The starting design was an 82-residue helical minibinder, modelled with three helices lying against Mini-ribonuclease 3 from a Clostridiales bacterium. Every structure and every change in binding described here was computed, and none was measured in an experiment.

The target's sequence was: MQDGSLFPQPLSPQDARLKNPLALAFIGDTVWDLLVRSRLLRSPHRVNTLHRQAIALVNAGAQAQALARLLPLLSQEEADVLRRGQNAHARHMVPKNQDPVAYSQATGLEALLGYLYLSGQEARILELFDIAVPMP

The binder began as: MSEIDRHIRALKRIFYALYERGVDPDLRRRIADIIAFIEQLREEHRAGDPEAYIWFRLAVAQAEYRLREYGHFDEFMALLRQ

Predicted complex (target, then binder):
Amino acid sequence: MQDGSLFPQPLSPQDARLKNPLALAFIGDTVWDLLVRSRLLRSPHRVNTLHRQAIALVNAGAQAQALARLLPLLSQEEADVLRRGQNAHARHMVPKNQDPVAYSQATGLEALLGYLYLSGQEARILELFDIAVPMP
Amino acid sequence: MSEIDRHIRALKRIFYALYERGVDPDLRRRIADIIAFIEQLREEHRAGDPEAYIWFRLAVAQAEYRLREYGHFDEFMALLRQ
Repeated sequence: MQDGSLFPQPLSPQDARLKNPLALAFIGDTVWDLLVRSRLLRSPHRVNTLHRQAIALVNAGAQAQALARLLPLLSQEEADVLRRGQNAHARHMVPKNQDPVAYSQATGLEALLGYLYLSGQEARILELFDIAVPMP
Repeated sequence: MSEIDRHIRALKRIFYALYERGVDPDLRRRIADIIAFIEQLREEHRAGDPEAYIWFRLAVAQAEYRLREYGHFDEFMALLRQ
């Protein structure tokens, strides 16, 4: 781990991939928040415009749309992590017709980000975030 | 009832209260996934995994953070104390 890094000493991609997918999504939820809030706070332009864009992108529908943009660019390992996160989503809390597919997709995106974070793939996180949340 | 069981119960109660009111669907999705994670941690704890309790406390902290963010923390705490 480099001195001053916000990322802990990274796990190998193999070890990170094998983590509980809900634990990956747990971390990935925080990673997503950090990136959204960081983008909002860096702009010299009107905060209200960036805030509205960030809010529009934190809901599960927006995360599912962002995921659709990412999907063809994922490696096999990344796609596997995403799929395991999607499958781990707790869709049985309500009747099956009342749990939108976007919710499992949001959990899958979070698991992917958690995986990249734990394996120290900072450049990849930033690349995928720029695709997921396009600049205006 | 164990500490972990009390938290699962309270998280389910706040989830269904929000579901019945039809509000905060993104919070509800996150709470549902945290409940599932804690249920898995409960089984690991029962099996003797010494780290499971630490992860449980972290998962609860995340749920409380989200509940505060959406303005439902006091209601959750009241449910937890029942």

The binder's first helix rested on a target loop, with Phe15, Tyr16 and Tyr19 meeting the stretch from the target's Met93 to Gln98. Its second helix crossed the middle of the site, presenting the charged Asp26, Arg29, Arg30 and Asp33, followed by the aromatic Phe37. Its third helix covered the target's Phe26 and ran past the target's acidic Asp29 and Asp33. Each trial edited the running best, which at first was this design.

Trial 1 made F37V in the second helix, and predicted affinity decreased sharply. The binder's Phe37 had nestled against the target's Leu22, Ala23 and Phe26. With valine there, the binder could no longer be placed reliably. Valine is hydrophobic too, but much shorter, so this patch probably needed the reach and broad face of the ring.

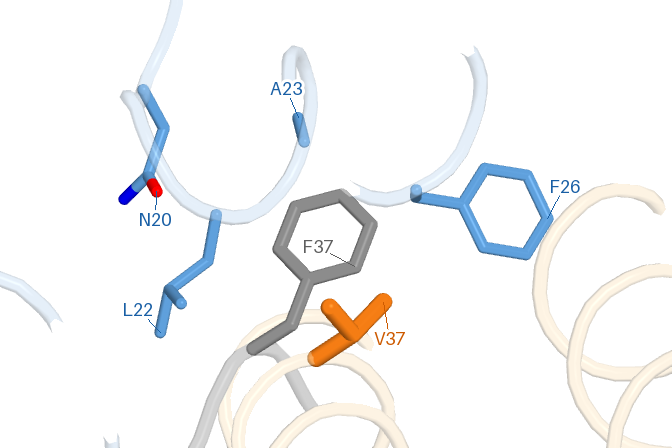
F37V beside the target's Leu22, Ala23 and Phe26, with the old side chain in gray, the new one in orange and target residues in blue. Here and below, any dashes link polar atoms that lie close in one sampled model; the text counts only contacts that most of the models share.

Trial 2 combined R30N, E44K and Q62F, and the modelled interaction got much weaker. The binder's Arg30 had formed salt bridges with the target's Asp29 and Glu110, while its Gln62 had touched the target's Phe26 and hydrogen-bonded to Asp29. Its Glu44 had no consistent partner. The edited binder's position was too uncertain to read new contacts. Depriving acidic groups of their partners is a plausible cause, but no single edit could be blamed.

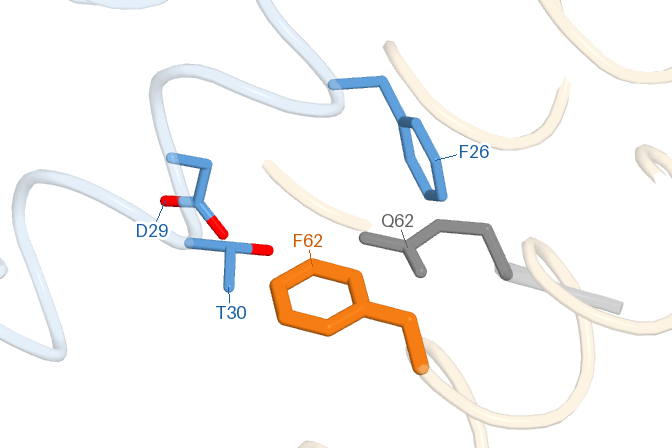
Q62F with the target's Phe26, Asp29 and Thr30.

In trial 3, with D33E in the second helix, the design was predicted to bind more weakly. The binder's Asp33 had fitted against the target's Leu22 and His89, hydrogen-bonding to His89, Thr107 and the backbone of Ala90. Of those partners, glutamate kept only Thr107, and it brought its negative charge near the target's Glu110. One extra carbon apparently pushed the same acidic group out of position.

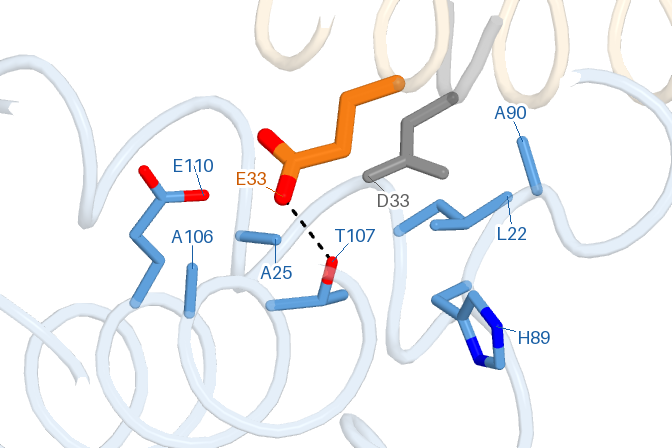
D33E among the target's Leu22, His89, Ala90, Thr107 and Glu110.

Trial 4 put Y16R into the first helix, and predicted affinity decreased. The binder's tyrosine had leaned on the target's Met93 and hydrogen-bonded to its backbone, whereas arginine found no lasting contact. The binder's Phe15 and Tyr19 also slipped off the target's Val94, although some new contacts formed nearby. A ring seems to have suited the greasy methionine better than a flexible, charged chain did.

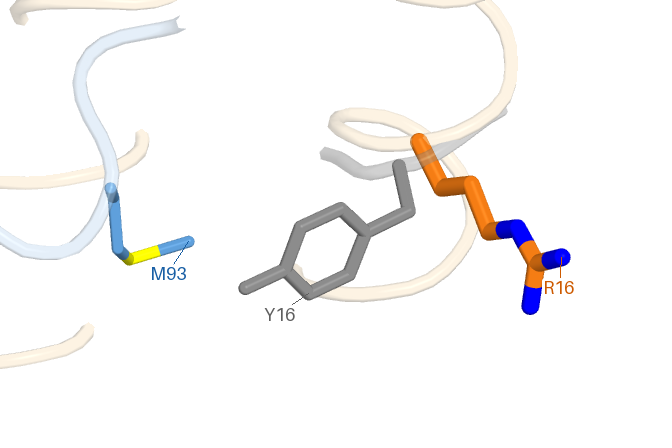
Y16R next to the target's Met93.

Trial 5 tried A59M in the third helix, and the modelled interaction got weaker. Alanine had only grazed the target's Phe26, and methionine made fuller contact. Elsewhere, however, the first helix lost its contacts with the target's Val94 and its hydrogen bond to the Met93 backbone. The added bulk may have shifted the binder enough to outweigh the local gain.

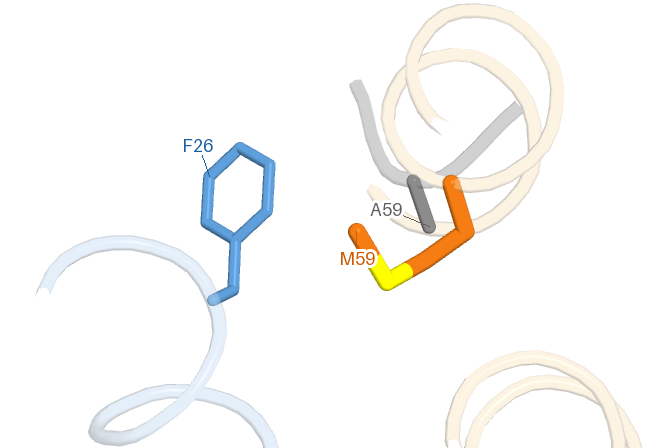
A59M next to the target's Phe26.

With D33S in trial 6, predicted affinity decreased steeply. Serine merely brushed the target's Thr107 and Glu110, and the aspartate's hydrogen bonds to His89, Ala90 and Thr107 were gone. Taken with the milder loss from glutamate, this suggested that the site favored both the carboxylate and the particular length of aspartate.

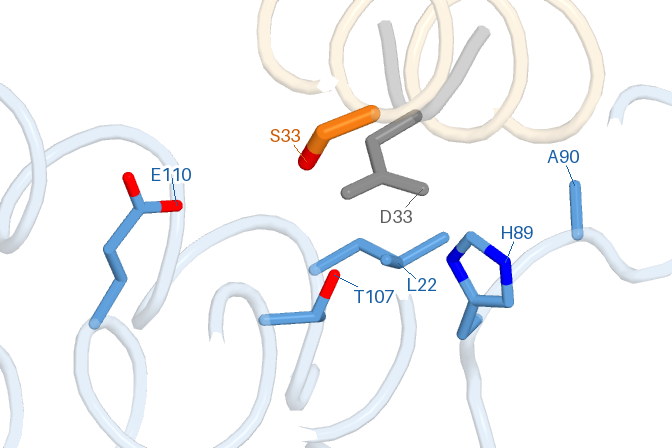
D33S among the target's Leu22, His89, Ala90, Thr107 and Glu110.

Trial 7 introduced A36V in the second helix, and the binder was predicted to bind more weakly. Valine pressed against the target's Leu22 and Ala90, which alanine had hardly reached. Yet the first helix again gave up the target's Val94 and the bond to the Met93 backbone. As with A59M, enlarging a small residue may have disturbed the fit farther away.

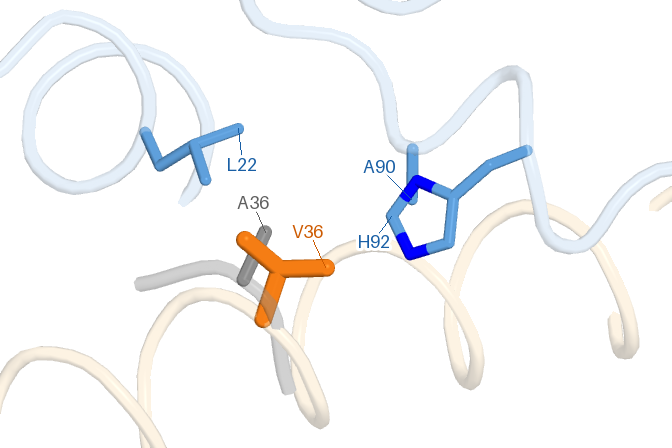
A36V with the target's Leu22, Ala90 and His92.

Trial 8 made Q62R in the third helix, and the modelled interaction got stronger. Glutamine had lain against the target's Phe26 and hydrogen-bonded to its Asp29. Arginine kept the ring contact and formed salt bridges with the target's Asp29 and Asp33, while the binder's Trp55 picked up the target's Ile27. A long hydrocarbon stem with a positive tip probably suited a surface where an aromatic ring adjoined acids. Q62R was carried forward in the running best.

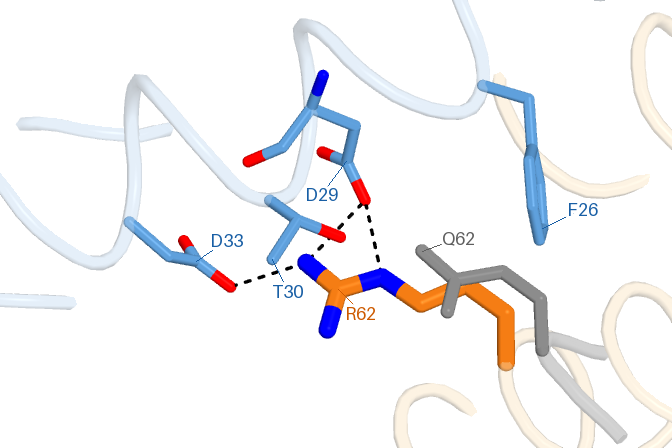
Q62R with the target's Phe26, Asp29, Thr30 and Asp33.

Trial 9 placed D26L near the start of the second helix, and predicted affinity decreased by a large margin. The binder's Asp26 had sat against the target's Asn59 and Ala60, accepting a hydrogen bond from the Ala60 backbone. Leucine touched the target's Val58 and Asn59 but could not make that bond, and first-helix contacts were lost too. The aspartate likely helped position the binder in a way that nonpolar contact could not.

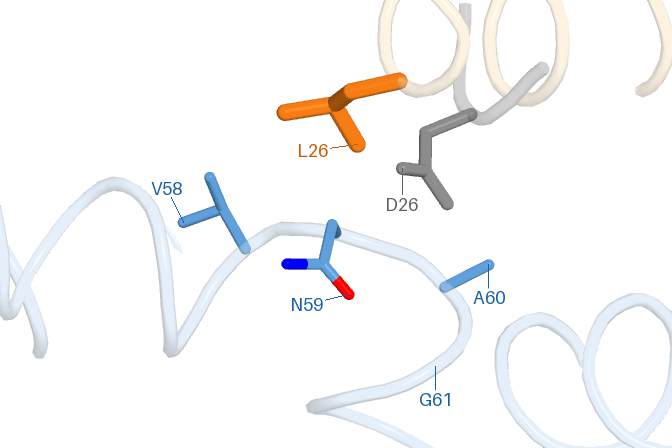
D26L beside the target's Val58, Asn59 and Ala60.

Trial 10, L58F in the third helix, left predicted affinity about the same. Leucine and phenylalanine both rested on the target's Phe26, so either hydrophobic side chain appeared adequate. The running best kept Leu58.

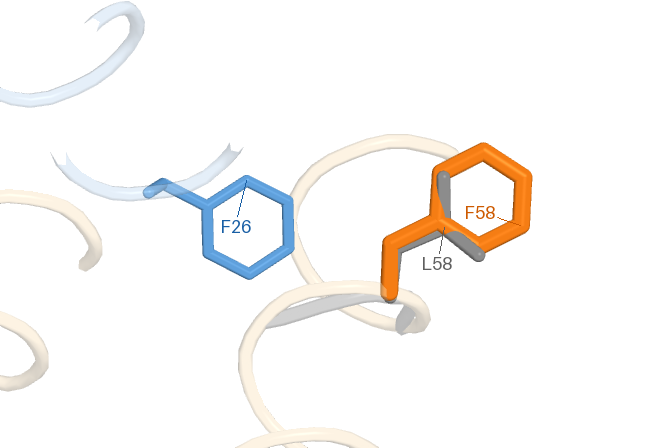
L58F next to the target's Phe26.

In trial 11, with R28Q in the second helix, the design was predicted to bind more tightly. The binder's Arg28 had made no stable contact, whereas glutamine settled against the target's Pro95 and hydrogen-bonded to the backbone of Lys96. The binder's Phe15 and Tyr19 moved from the target's Val94 to Pro95. A shorter, neutral amide may have fitted this loop more easily. Since Val94 contacts vanished here as well, their loss alone was unlikely to explain the earlier setbacks. R28Q joined Q62R in the running best.

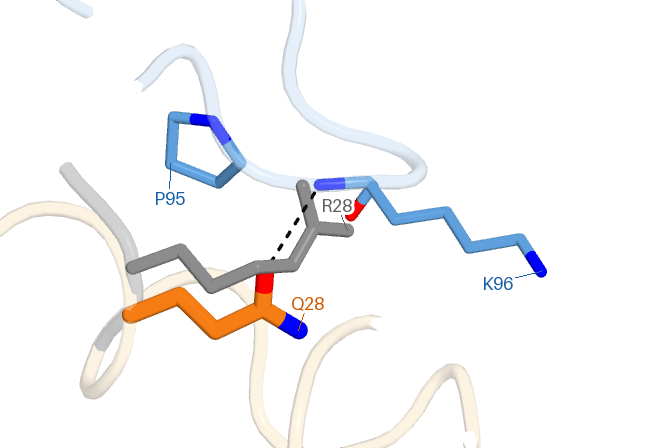
R28Q beside the target's Pro95 and Lys96.

Trial 12 brought together Y19V, D26Y and R29W, and the modelled interaction got far weaker. The binder's Arg29 had formed a salt bridge with the target's Glu110 and hydrogen bonds to Gln63 and the Val58 backbone. Tryptophan still lay against the target's Ala60 and Tyr103 but made none of those polar links. The binder's new Tyr26 lacked the bond to the Ala60 backbone, and its Val19 reached the target's Pro95 but no longer Lys96. Trading polar bonds for bulk probably hurt, though the edits' shares could not be separated.

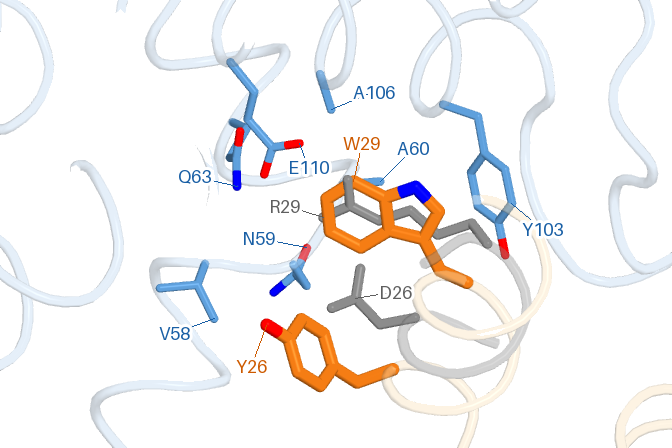
R29W and D26Y among the target's Val58, Asn59, Ala60, Gln63, Tyr103 and Glu110.

Trial 13 combined D26L, R29S and R62K, and the result was predicted to bind much more weakly. The binder's Leu26 again lacked the backbone bond, and its Ser29 scarcely reached the target, giving up arginine's network. Its Lys62 kept a salt bridge with the target's Asp29 but lost the one with the target's Asp33. D26L had already been very costly alone, so this trial could not establish the cost of the other edits.

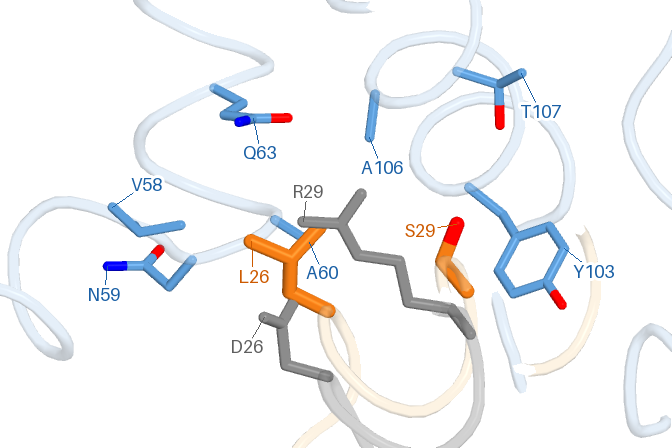
R29S and D26L among the target's Val58, Ala60, Gln63, Tyr103 and Thr107.

After P25R in trial 14, at the start of the second helix, the modelled interaction was essentially unchanged. Proline had touched the target's Gln98, and arginine added contact with Pro95 and a hydrogen bond to the Asn97 backbone. Meanwhile, the binder's Asp26 and Asp33 lost their bonds to the target's Ala60 and Thr107, respectively. Gains and losses may have cancelled, and Pro25 stayed.

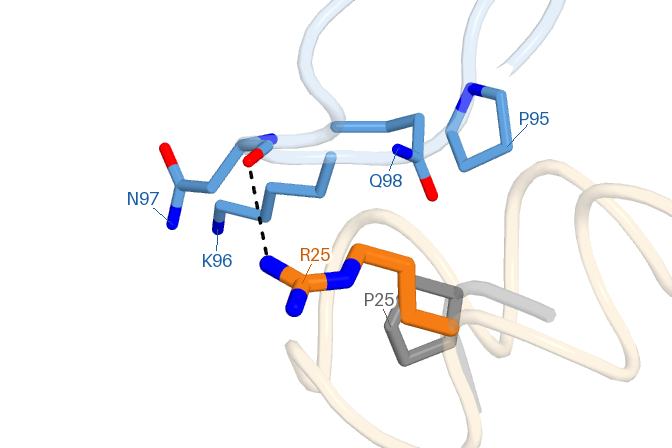
P25R beside the target's Pro95, Lys96, Asn97 and Gln98.

Trial 15 made F15A in the first helix, and predicted affinity decreased greatly. The binder's phenylalanine had spanned the target's Met93 and Pro95, while alanine only skimmed Met93. The binder's Tyr19 and Gln28 also lost their links to the target's Lys96. The ring probably supplied hydrophobic contact and also kept the loop within reach of those neighbors.

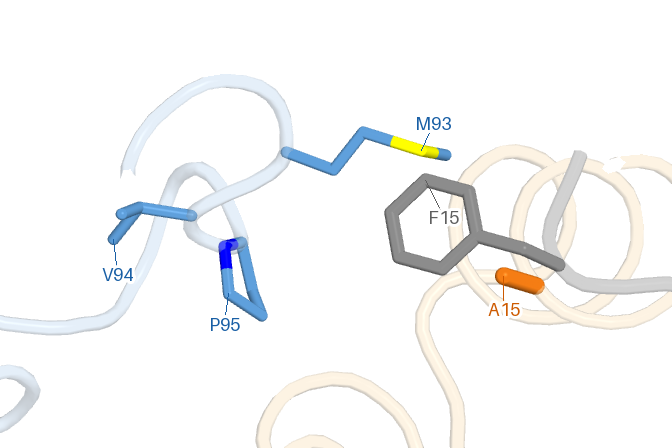
F15A with the target's Met93, Val94 and Pro95.

Trial 16 tried Y65N in the third helix, and predicted affinity held roughly steady. Tyrosine had made only glancing contact with the target's Asp33 and Arg37, and asparagine made none that persisted. There was apparently little to lose here, and the running best retained Tyr65.

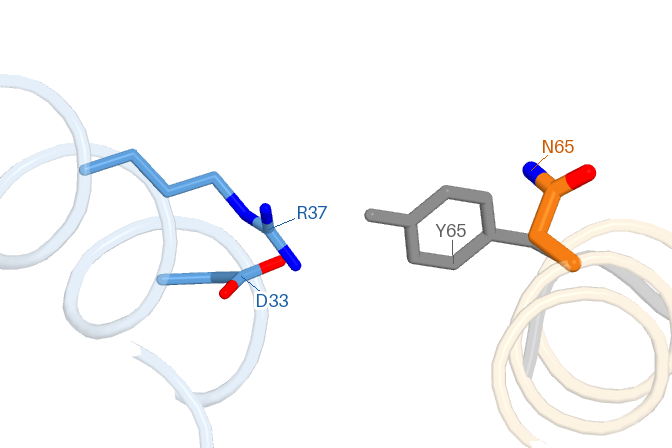
Y65N near the target's Asp33 and Arg37.

Trial 17 combined Y19R, I31L and E69Q, one in each helix, and predicted affinity increased. The binder's Tyr19 had rested on the target's Pro95 and Lys96; arginine stayed against Lys96 and hydrogen-bonded to the Val94 backbone. Binder position 31 had no regular contact before or after. The binder's Glu69 had formed a salt bridge with the target's Arg37 and touched His51, and glutamine did neither, but the binder's Arg66 no longer sat close to that like-charged Arg37. The backbone bond or the eased repulsion may have helped, though no edit was tested alone. All three were kept.

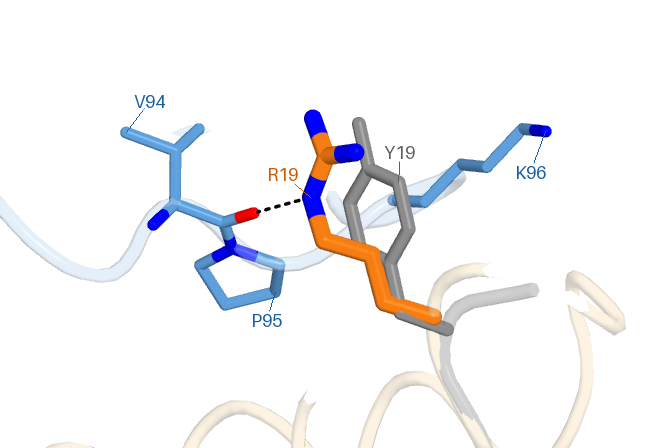
Y19R beside the target's Val94, Pro95 and Lys96.

The best design overall therefore carried Y19R, R28Q, I31L, Q62R and E69Q. It was predicted to bind far more tightly than the starting design, and its interface was modelled with confidence.

Its sequence was: MSEIDRHIRALKRIFYALRERGVDPDLQRRLADIIAFIEQLREEHRAGDPEAYIWFRLAVARAEYRLRQYGHFDEFMALLRQ

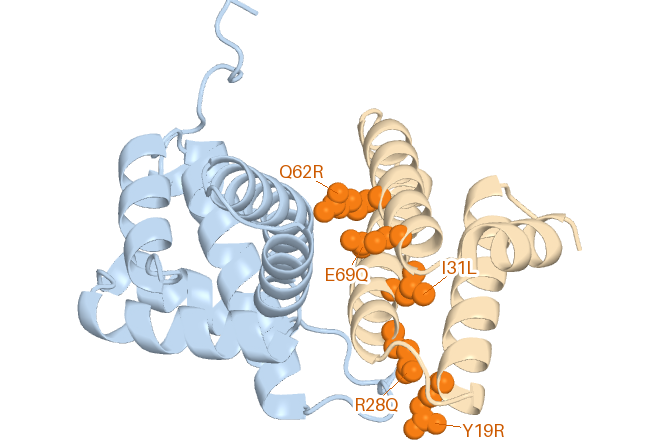
The whole final complex, with the target in pale blue, the binder in pale orange and the side chains that differ from the start as orange spheres.

Taken together, the predictions favored a binder with a precisely fitted polar center on its second helix. That meant aspartate at 26 for the target's Ala60 backbone, and aspartate at 33 for the region around the target's Ala90 and Thr107. Arginines at binder positions 29 and 30 paired with the target's Glu110, although they were only ever replaced alongside other edits. On the third helix, arginine at 62 was favored for the target's Asp29 and Asp33, with the binder's Arg66 beside it.

Around that center, the predictions favored large hydrophobic rings: the binder's Phe37 for the target's Leu22, Ala23 and Phe26, and its Phe15 and Tyr16 for the loop bearing Met93. That loop's backbone also offered hydrogen bonds, taken up by glutamine at 28 and, with less certain benefit, arginine at 19. Binder positions 25, 58 and 65 tolerated the substitutions tried. The predictions argued against removing the rings at 15, 16 and 37, enlarging the alanines at 36 and 59, or replacing the aspartates at 26 and 33, even when the new residue made contacts of its own.